Substitutions in a nanobody directed at a Eubacteriales PTS sugar transporter subunit IIBC

The nanobody covers a surface of PTS sugar transporter subunit IIBC made of an exposed, tyrosine-bearing strand and its neighbouring helices and loops, where hydrophobic side chains lie among acidic ones. All structures and binding outcomes described here are computed rather than measured.

Target sequence: MNNIVVICEDINCGNKLQESAKEFNYNIEFEIQNEDTIINEISEKDIKDASAVLFVINKGIEEVNEIERFIDVEYYEVEPCIALENPKQVISEIIADLN

Starting nanobody: QVQLVESGGGLVQAGGSLRLSCAASGRISSISIMGWYRQAPGKQRELVAAIFTNGPTLYGDFVKGRFTISRGNAKNTVYLQMNSLSVEDTAVYYCAARERRISEPLYIVTYRNDYWGQGTQVTVSS

Co-folded model of the target and the binder:
């Protein structure tokens, strides 16, 4: 299954990436982390089953809440401003790297 | 290109302690995370502990404060201090290192477990 799990700080980033991924036949589930709040927390099982994990964050990846869920999987990181301005290109580059 | 060599494993009684070491050599400049994983027979590999190059650490839930990951003065070596060991801690312990690579033009950062040690056996007897 072609799933990408996204951890973002802003629902707009999640929505734009999710919309863009459909053009590549990928589904995105996204979780929003805002300071100490996790919205739509993604399960460890879904993370392990995903083709990739993408962090769209300004903070260091070591500061992500409950980061241990992700340490066993390959993951990517991009700044939120880049993802907002280039959502299709971000997705296409990740998919190209996976293949 | 990067070699990881574990040491410090062995046989220990329940309640005892061990200290594992992992020395990295080769082209280590891109390594951003080092850590320890374990695998018992018939079980999936699981994270024990990881340490980021800039210092932060994380632990698997089963650790419950019993283990501590740290980095040596040379920063090419990581240690795992394991205290209050029980039979459930019996496993092969693997050192792993993740490269951090940045691709242009979008500066997408990729993290992978690209390098693994051969593993060191830890056996806890009752």
């Amino acid at each position: 299954m072609n799933n990408i799990v996204v951890i973002c700080e802003d629902i707009n980033c999640g929505n734009k990436l999710q919309e863009s991924a459909k053009e590549f036949n990928y589904n995105i589930e996204f979780e929003i982390q805002n300071e100490d709040t996790i919205i739509n927390e993604i399960s460890e099982k879904d993370i392990k089953d995903a083709s990739a994990v993408l962090f769209v964050i300004n903070k260091g990846i070591e500061e992500v809440n409950e980061i241990e869920r992700f340490i066993d999987v390959e993951y990517y990181e991009v700044e939120p401003c880049i993802a907002l301005e280039n959502p299709k290109q971000v997705i296409s580059e990740i998919i190209a790297d996976l293949n | 290109q990067v070699q990881l060599v574990e040491s410090g494993g062995g046989l220990v009684q329940a309640g005892g302690s061990l200290r594992l070491s992992c020395a990295a050599s080769g082209r280590i400049s891109s390594i951003s995370i080092m850590g320890w994983y374990r695998q018992a027979p018939g079980k999936q590999r699981e994270l024990v502990a990881a340490i980021f190059t800039n210092g932060p650490t994380l632990y698997g839930d089963f650790v419950k404060g019993r283990f501590t990951i740290s980095r040596g003065n040379a920063k090419n070596t990581v240690y795992l201090q394991m205290n209050s060991l029980s039979v459930e801690d019996t496993a092969v312990y693997y050192c792993a290192a993740r490269e951090r690579r940045i691709s242009e033009p979008l500066y997408i950062v990729t993290y992978r477990n690209d390098y693994w040690g051969q593993g060191t056996q830890v056996t806890v007897s009752s």

Numbering is sequential along each chain and follows no antibody scheme. All substitutions are in the binder, and the starting nanobody serves as the first lead.

Round 1. With F52R in place, the binder is predicted to underperform the current lead. In CDR2, F52 rests against target E62. Arginine could in principle pair with that carboxylate, but the variant cannot be placed reliably, so its contacts are unknown.

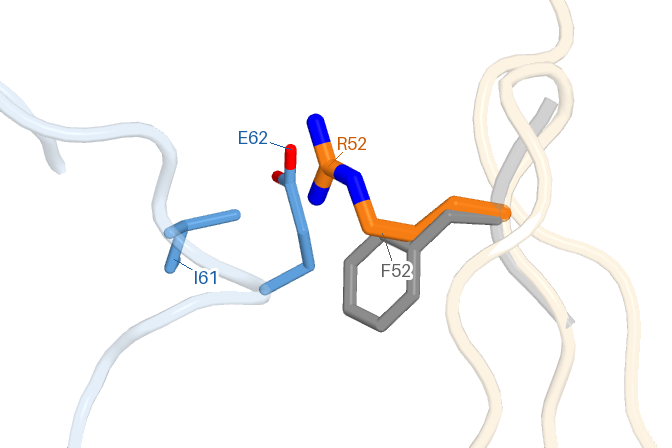
F52R near target I61 and E62, with the variant laid onto the earlier pose (old side chain gray, new orange, target residues blue). These views use one predicted model apiece and draw its polar contacts as dashes; the discussion ignores those that don't recur across predictions.

Round 2. N54R/I108L is modelled as a probable impairment. R54 replaces a hydrogen bond to target E62 with a salt bridge. In CDR3, I108 lies against target Y76, V78, V90 and E93, whereas leucine reaches only Y76 and I94. Poorer packing may outweigh the new charge pair, although neither substitution is isolated.

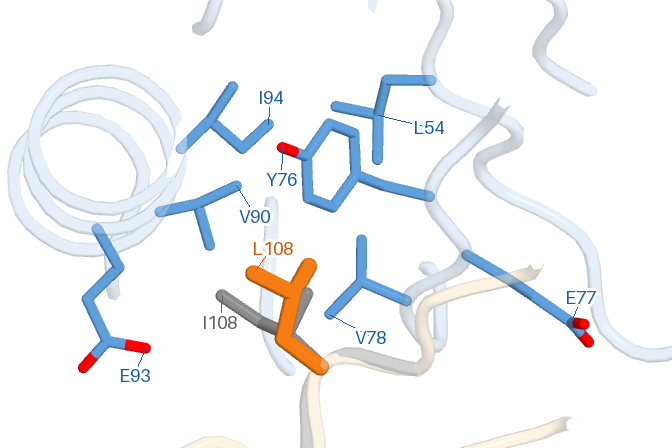
I108L among target Y76, V78, V90, E93 and I94.

Round 3. The I108V/Y111F variant may well bind far less tightly than the current lead, according to the prediction. It shortens a well-packed side chain and removes the hydroxyl from Y111, which hydrogen-bonds to target E77. No dependable pose emerges to show which change matters.

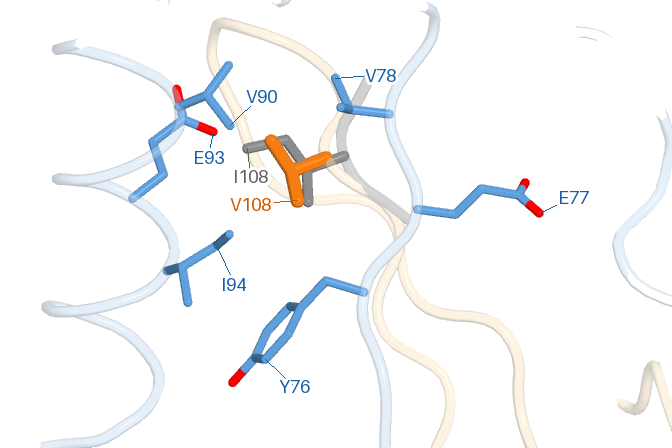
I108V beside target Y76, V78, V90 and E93.

Round 4. The computed annotation for P56D/Y111F/R112S is strongly affinity-reducing. P56 touches target E62, which an aspartate might repel, and serine cannot reproduce the salt bridges from R112 to target E74 and D97. Both explanations are tentative because the variant's placement is uncertain.

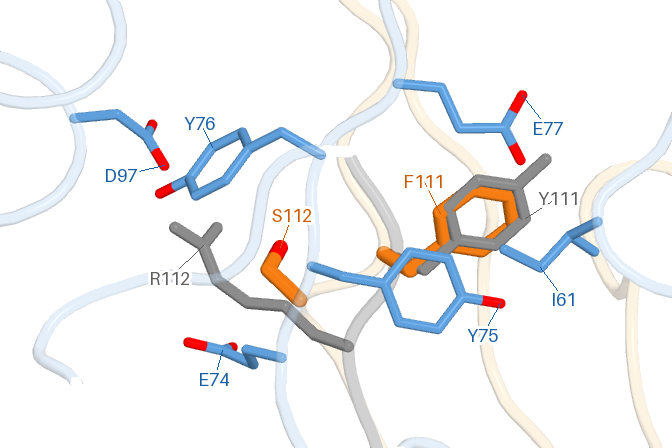
Y111F/R112S near target I61, E74, Y75, E77 and D97.

Round 5. Once L106S/R112K is introduced, binding is expected to increase relative to the current lead. L106 spreads over target I82, N86, Q89, V90 and E93; serine instead hydrogen-bonds to E93, while binder P105 settles against target Q89 and E93. K112 only grazes target E74, giving up the arginine's salt bridges in this model. The rearranged loop may supply the benefit, and both substitutions are carried forward.

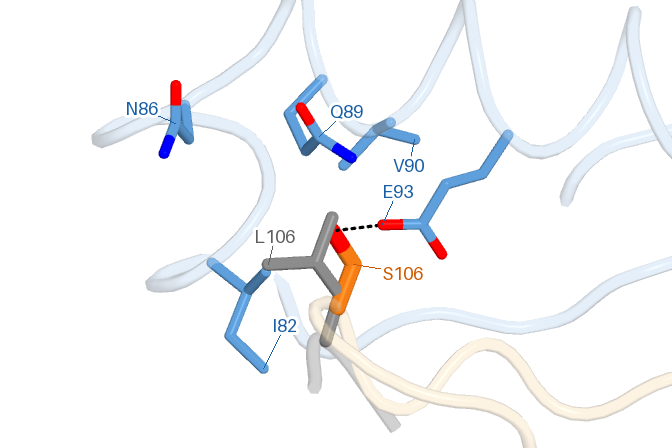
L106S beside target I82, N86, Q89, V90 and E93.

Round 6. The predicted binding outcome for R98L/S103A, against the current lead, is a large loss. In CDR3, R98 donates a hydrogen bond to the backbone of target I71, which a leucine side chain cannot do, whereas S103 only brushes target E93. Position 98 is therefore the likelier cause, though no reliable pose confirms it.

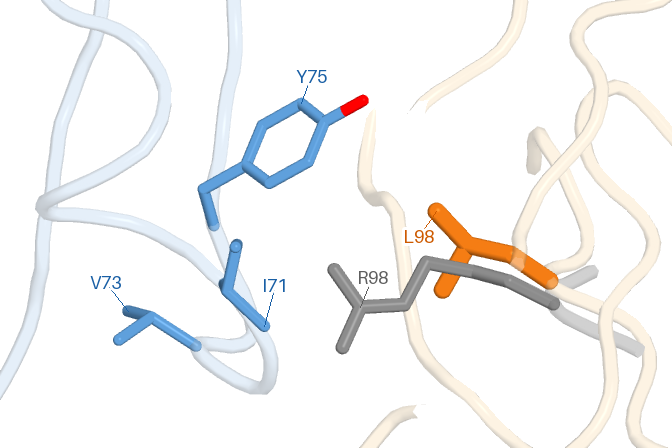
R98L near target I71, V73 and Y75.

Round 7. With P105A/V109H in place, the binder is predicted to fall far short of the current lead. H109 preserves the main-chain pairing with target E77, but A105 loses most of the proline's contact with target Q89 and E93. Binder I108 leaves target V90, while binder Y107 gains packing nearby. These mixed changes do not explain so large a decline.

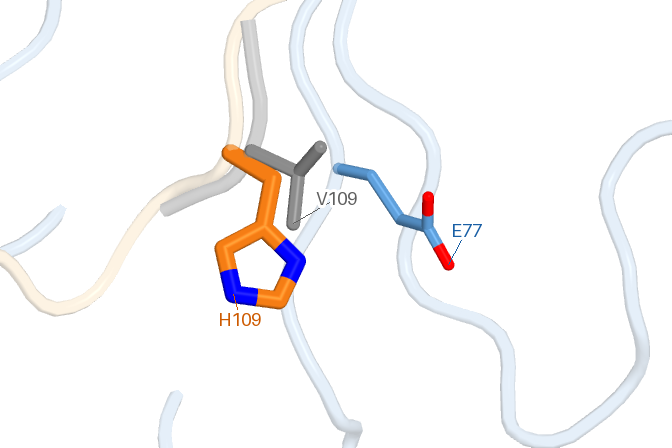
V109H opposite target E77.

Round 8. P105S is modelled as a probable improvement and joins the current lead. Serine exchanges the proline's packing for a hydrogen bond to target E93, which binder S106 releases. Binder Y107 now lies against target I82 and Q89. A more flexible, polar residue may help the loop fit this helical surface.

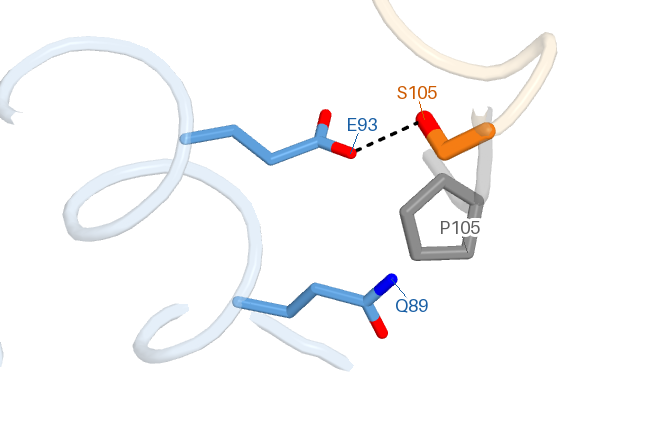
P105S beside target Q89 and E93.

Round 9. By prediction, the F52K/Y111I variant may well bind much less tightly than the current lead. K52 finds no stable partner, and binder P56 also loses target E62. I111 keeps the main-chain bond to target Y75 but no longer reaches target I61. The loss of either aromatic ring could be responsible.

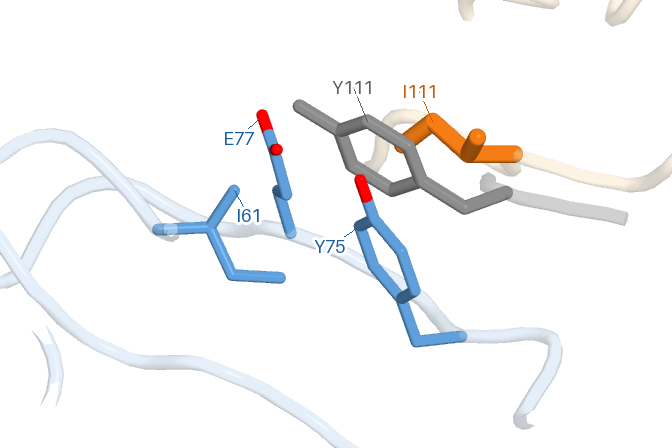
Y111I near target I61, Y75 and E77.

Round 10. The computed annotation for S32H/Y111F/K112R is affinity-enhancing. In CDR1, where serine has no lasting contact, H32 meets target I61 and Y75 and hydrogen-bonds to the latter. F111 gives up the hydrogen bond to target E77 but stays against I61 and Y75. The restored R112 keeps the salt bridge to target D97 that lysine makes in the current lead, adds one to E74, and reaches Y76 and L98. All three are retained, with their separate contributions unresolved.

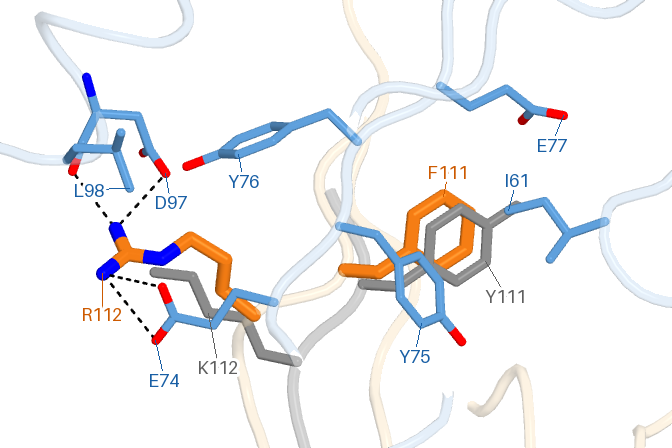
Y111F/K112R among target I61, E74, Y75, Y76, D97 and L98.

Round 11. Once F52K/P56R/S106N is introduced, binding is expected to drop sharply relative to the current lead. K52 forms a salt bridge with target E62, but the packing of F52 and P56 on that residue largely disappears. N106 loses the serine's hydrogen bond to target E93. Complementary charge seems a poor replacement for close fit in CDR2.

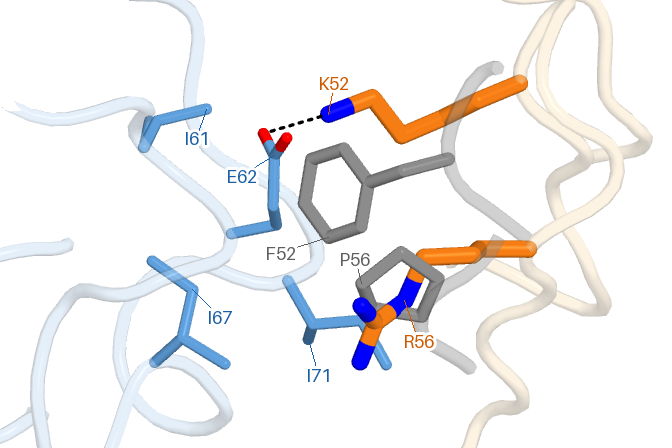
F52K/P56R near target I61, E62, I67 and I71.

Round 12. The predicted binding outcome for I108V is a wash, and the current lead keeps isoleucine. Valine holds on to target Y76, E93 and I94 and trades V78 for V90. This hydrophobic site apparently accepts either β-branched residue, at least in the present loop.

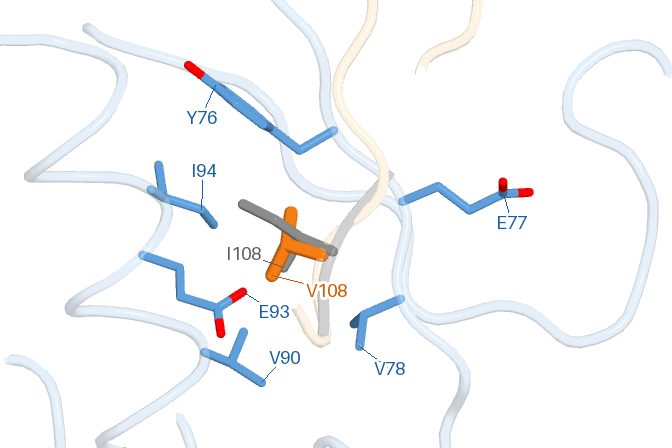
I108V among target Y76, V78, V90, E93 and I94.

Round 13. With L58F/R98V in place, the binder is predicted to underperform the current lead by a wide margin. In CDR2, F58 covers target I67 and I71 as leucine does. V98, however, loses the arginine's hydrogen bonds to the backbone of target I71 and V73 and its contact with Y75. As in round 6, this suggests a need for arginine.

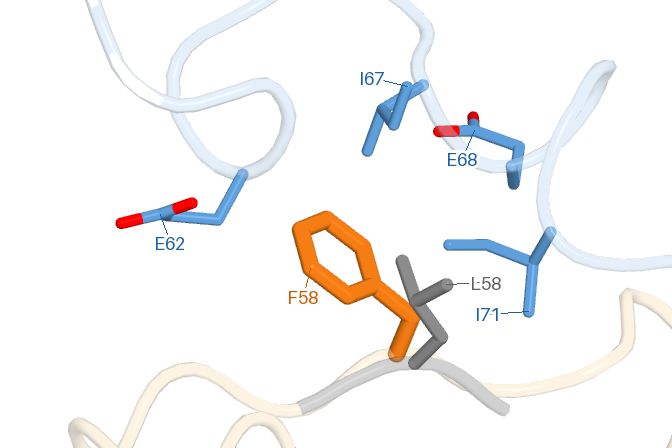
L58F beside target I67, E68 and I71.

Round 14. R98K is modelled as a probable impairment, and a large one. Lysine keeps the same kinds of contact with target I71, V73 and Y75, so its own contacts do not explain the result. Elsewhere, binder H32 stops packing against target Y75. The flat guanidinium group may organize this region in a way that positive charge alone cannot.

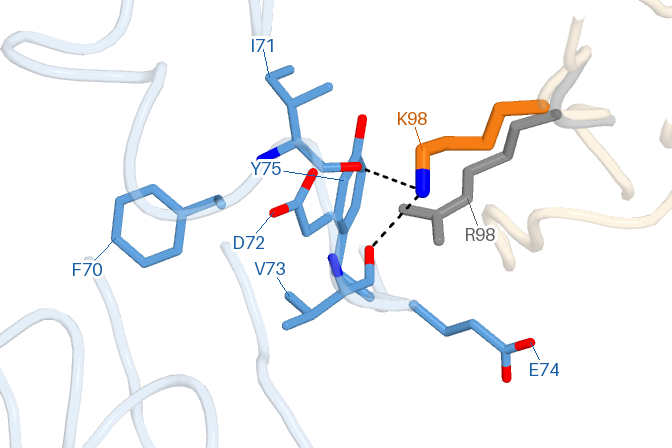
R98K near target I71, V73 and Y75.

Round 15. The I102V/D114R variant may well bind more tightly than the current lead, according to the prediction, and both substitutions are kept. Position 102 makes no persistent contact before or after. R114, unlike aspartate, hydrogen-bonds to the backbone of target D72. That bond and the charge reversal beside an acidic loop make D114R the more plausible contributor, although it is not tested alone.

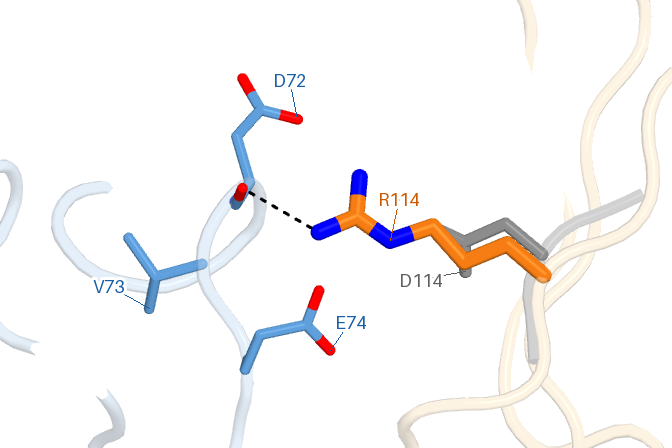
D114R beside target D72, V73 and E74.

Round 16. The computed annotation for F52V/R112Q/R114Q is strongly affinity-reducing. V52 still touches target E62, but binder N54 lets go of it. Q112 shifts to target Y75 and E77, abandoning the E74 salt bridge, and Q114 loses the bond to target D72. Removing positive charge from this acidic region probably contributes.

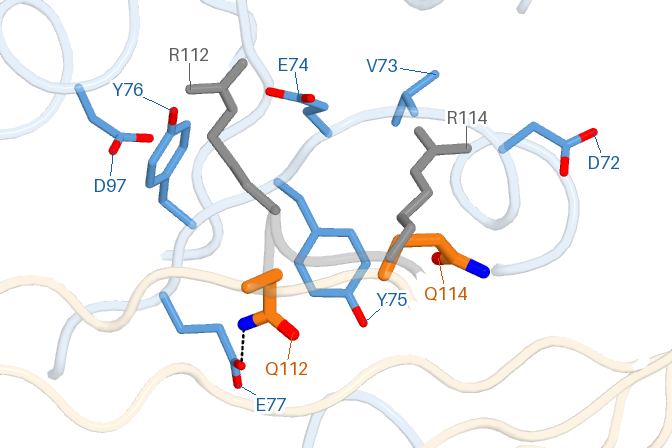
R112Q/R114Q near target D72, E74, Y75, E77 and D97.

Round 17. Once H32D/L58V/R114D is introduced, binding is expected to decrease greatly relative to the current lead. D32 loses the histidine's hold on target I61 and Y75, and D114 no longer engages target D72. V58 just grazes target I67, where leucine spans I67, E68 and I71. Lost packing and repulsion between carboxylates may both contribute.

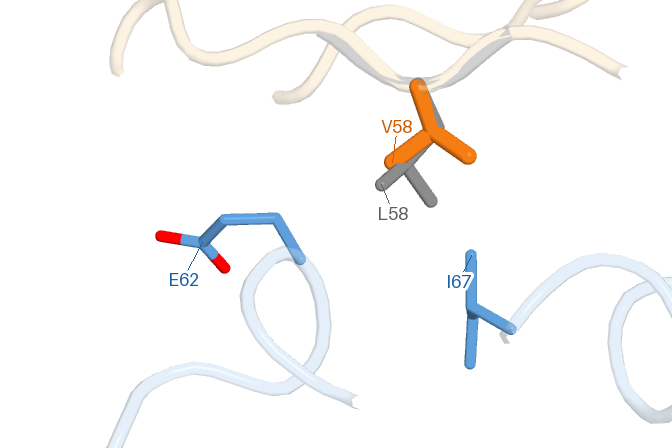
L58V near target E62 and I67, with the old binder laid onto the new pose.

Round 18. The predicted binding outcome for F52G, against the current lead, is a large loss. Glycine removes the ring that rests on target E62 and only skims target E63 and V64. Binder I33 moves from target I71 to V64 and I67, suggesting that the ring also helps seat the neighbouring loop.

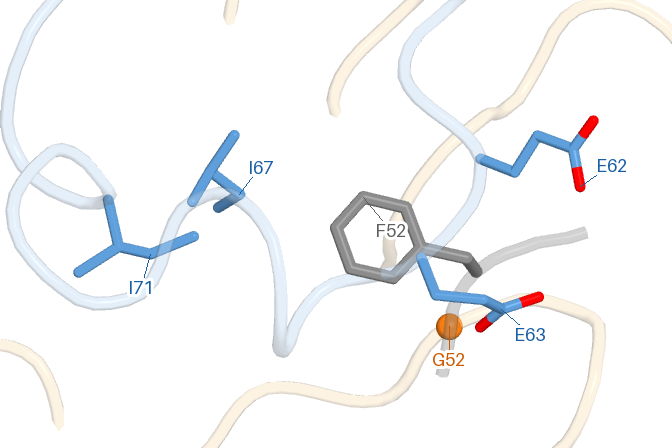
F52G near target E62, E63, I67 and I71.

The best design overall is the lead from round 15. It differs from the start by S32H/I102V/P105S/L106S/Y111F/D114R and is predicted to bind far better, with a confidently modelled interface.

Final nanobody: QVQLVESGGGLVQAGGSLRLSCAASGRISSIHIMGWYRQAPGKQRELVAAIFTNGPTLYGDFVKGRFTISRGNAKNTVYLQMNSLSVEDTAVYYCAARERRVSESSYIVTFRNRYWGQGTQVTVSS

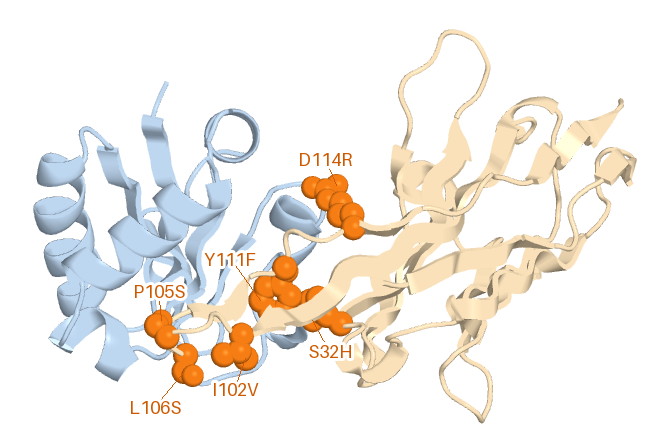
The final complex, with the target pale blue, the binder pale orange and the side chains that differ from the start as orange spheres.

The predictions favor a CDR3 that pairs its main chain with the target strand, through binder positions 109 and 111 opposite target E77 and Y75. Alongside, they favor isoleucine or valine at 108, against target Y76 and the adjacent helix, and an aromatic ring at 111 that reaches target I61. Small polar residues suit the turn facing target E93, with the clearest evidence for binder S105, while binder Y107 covers target I82, N86 and Q89.

Arginine is favored at binder position 98, where it bonds to the target backbone and even lysine fares poorly. Combined substitutions also support arginine at 112 and 114, near target E74, D97 and D72, and histidine at 32, against target I61 and Y75. In CDR2, the preferred residues are F52, N54 and P56 around target E62, with L58 on target I67 and I71. The predictions disfavor variants that remove the ring at 52, introduce aspartates facing this acidic surface, or put basic residues in CDR2, even when these form a salt bridge with target E62.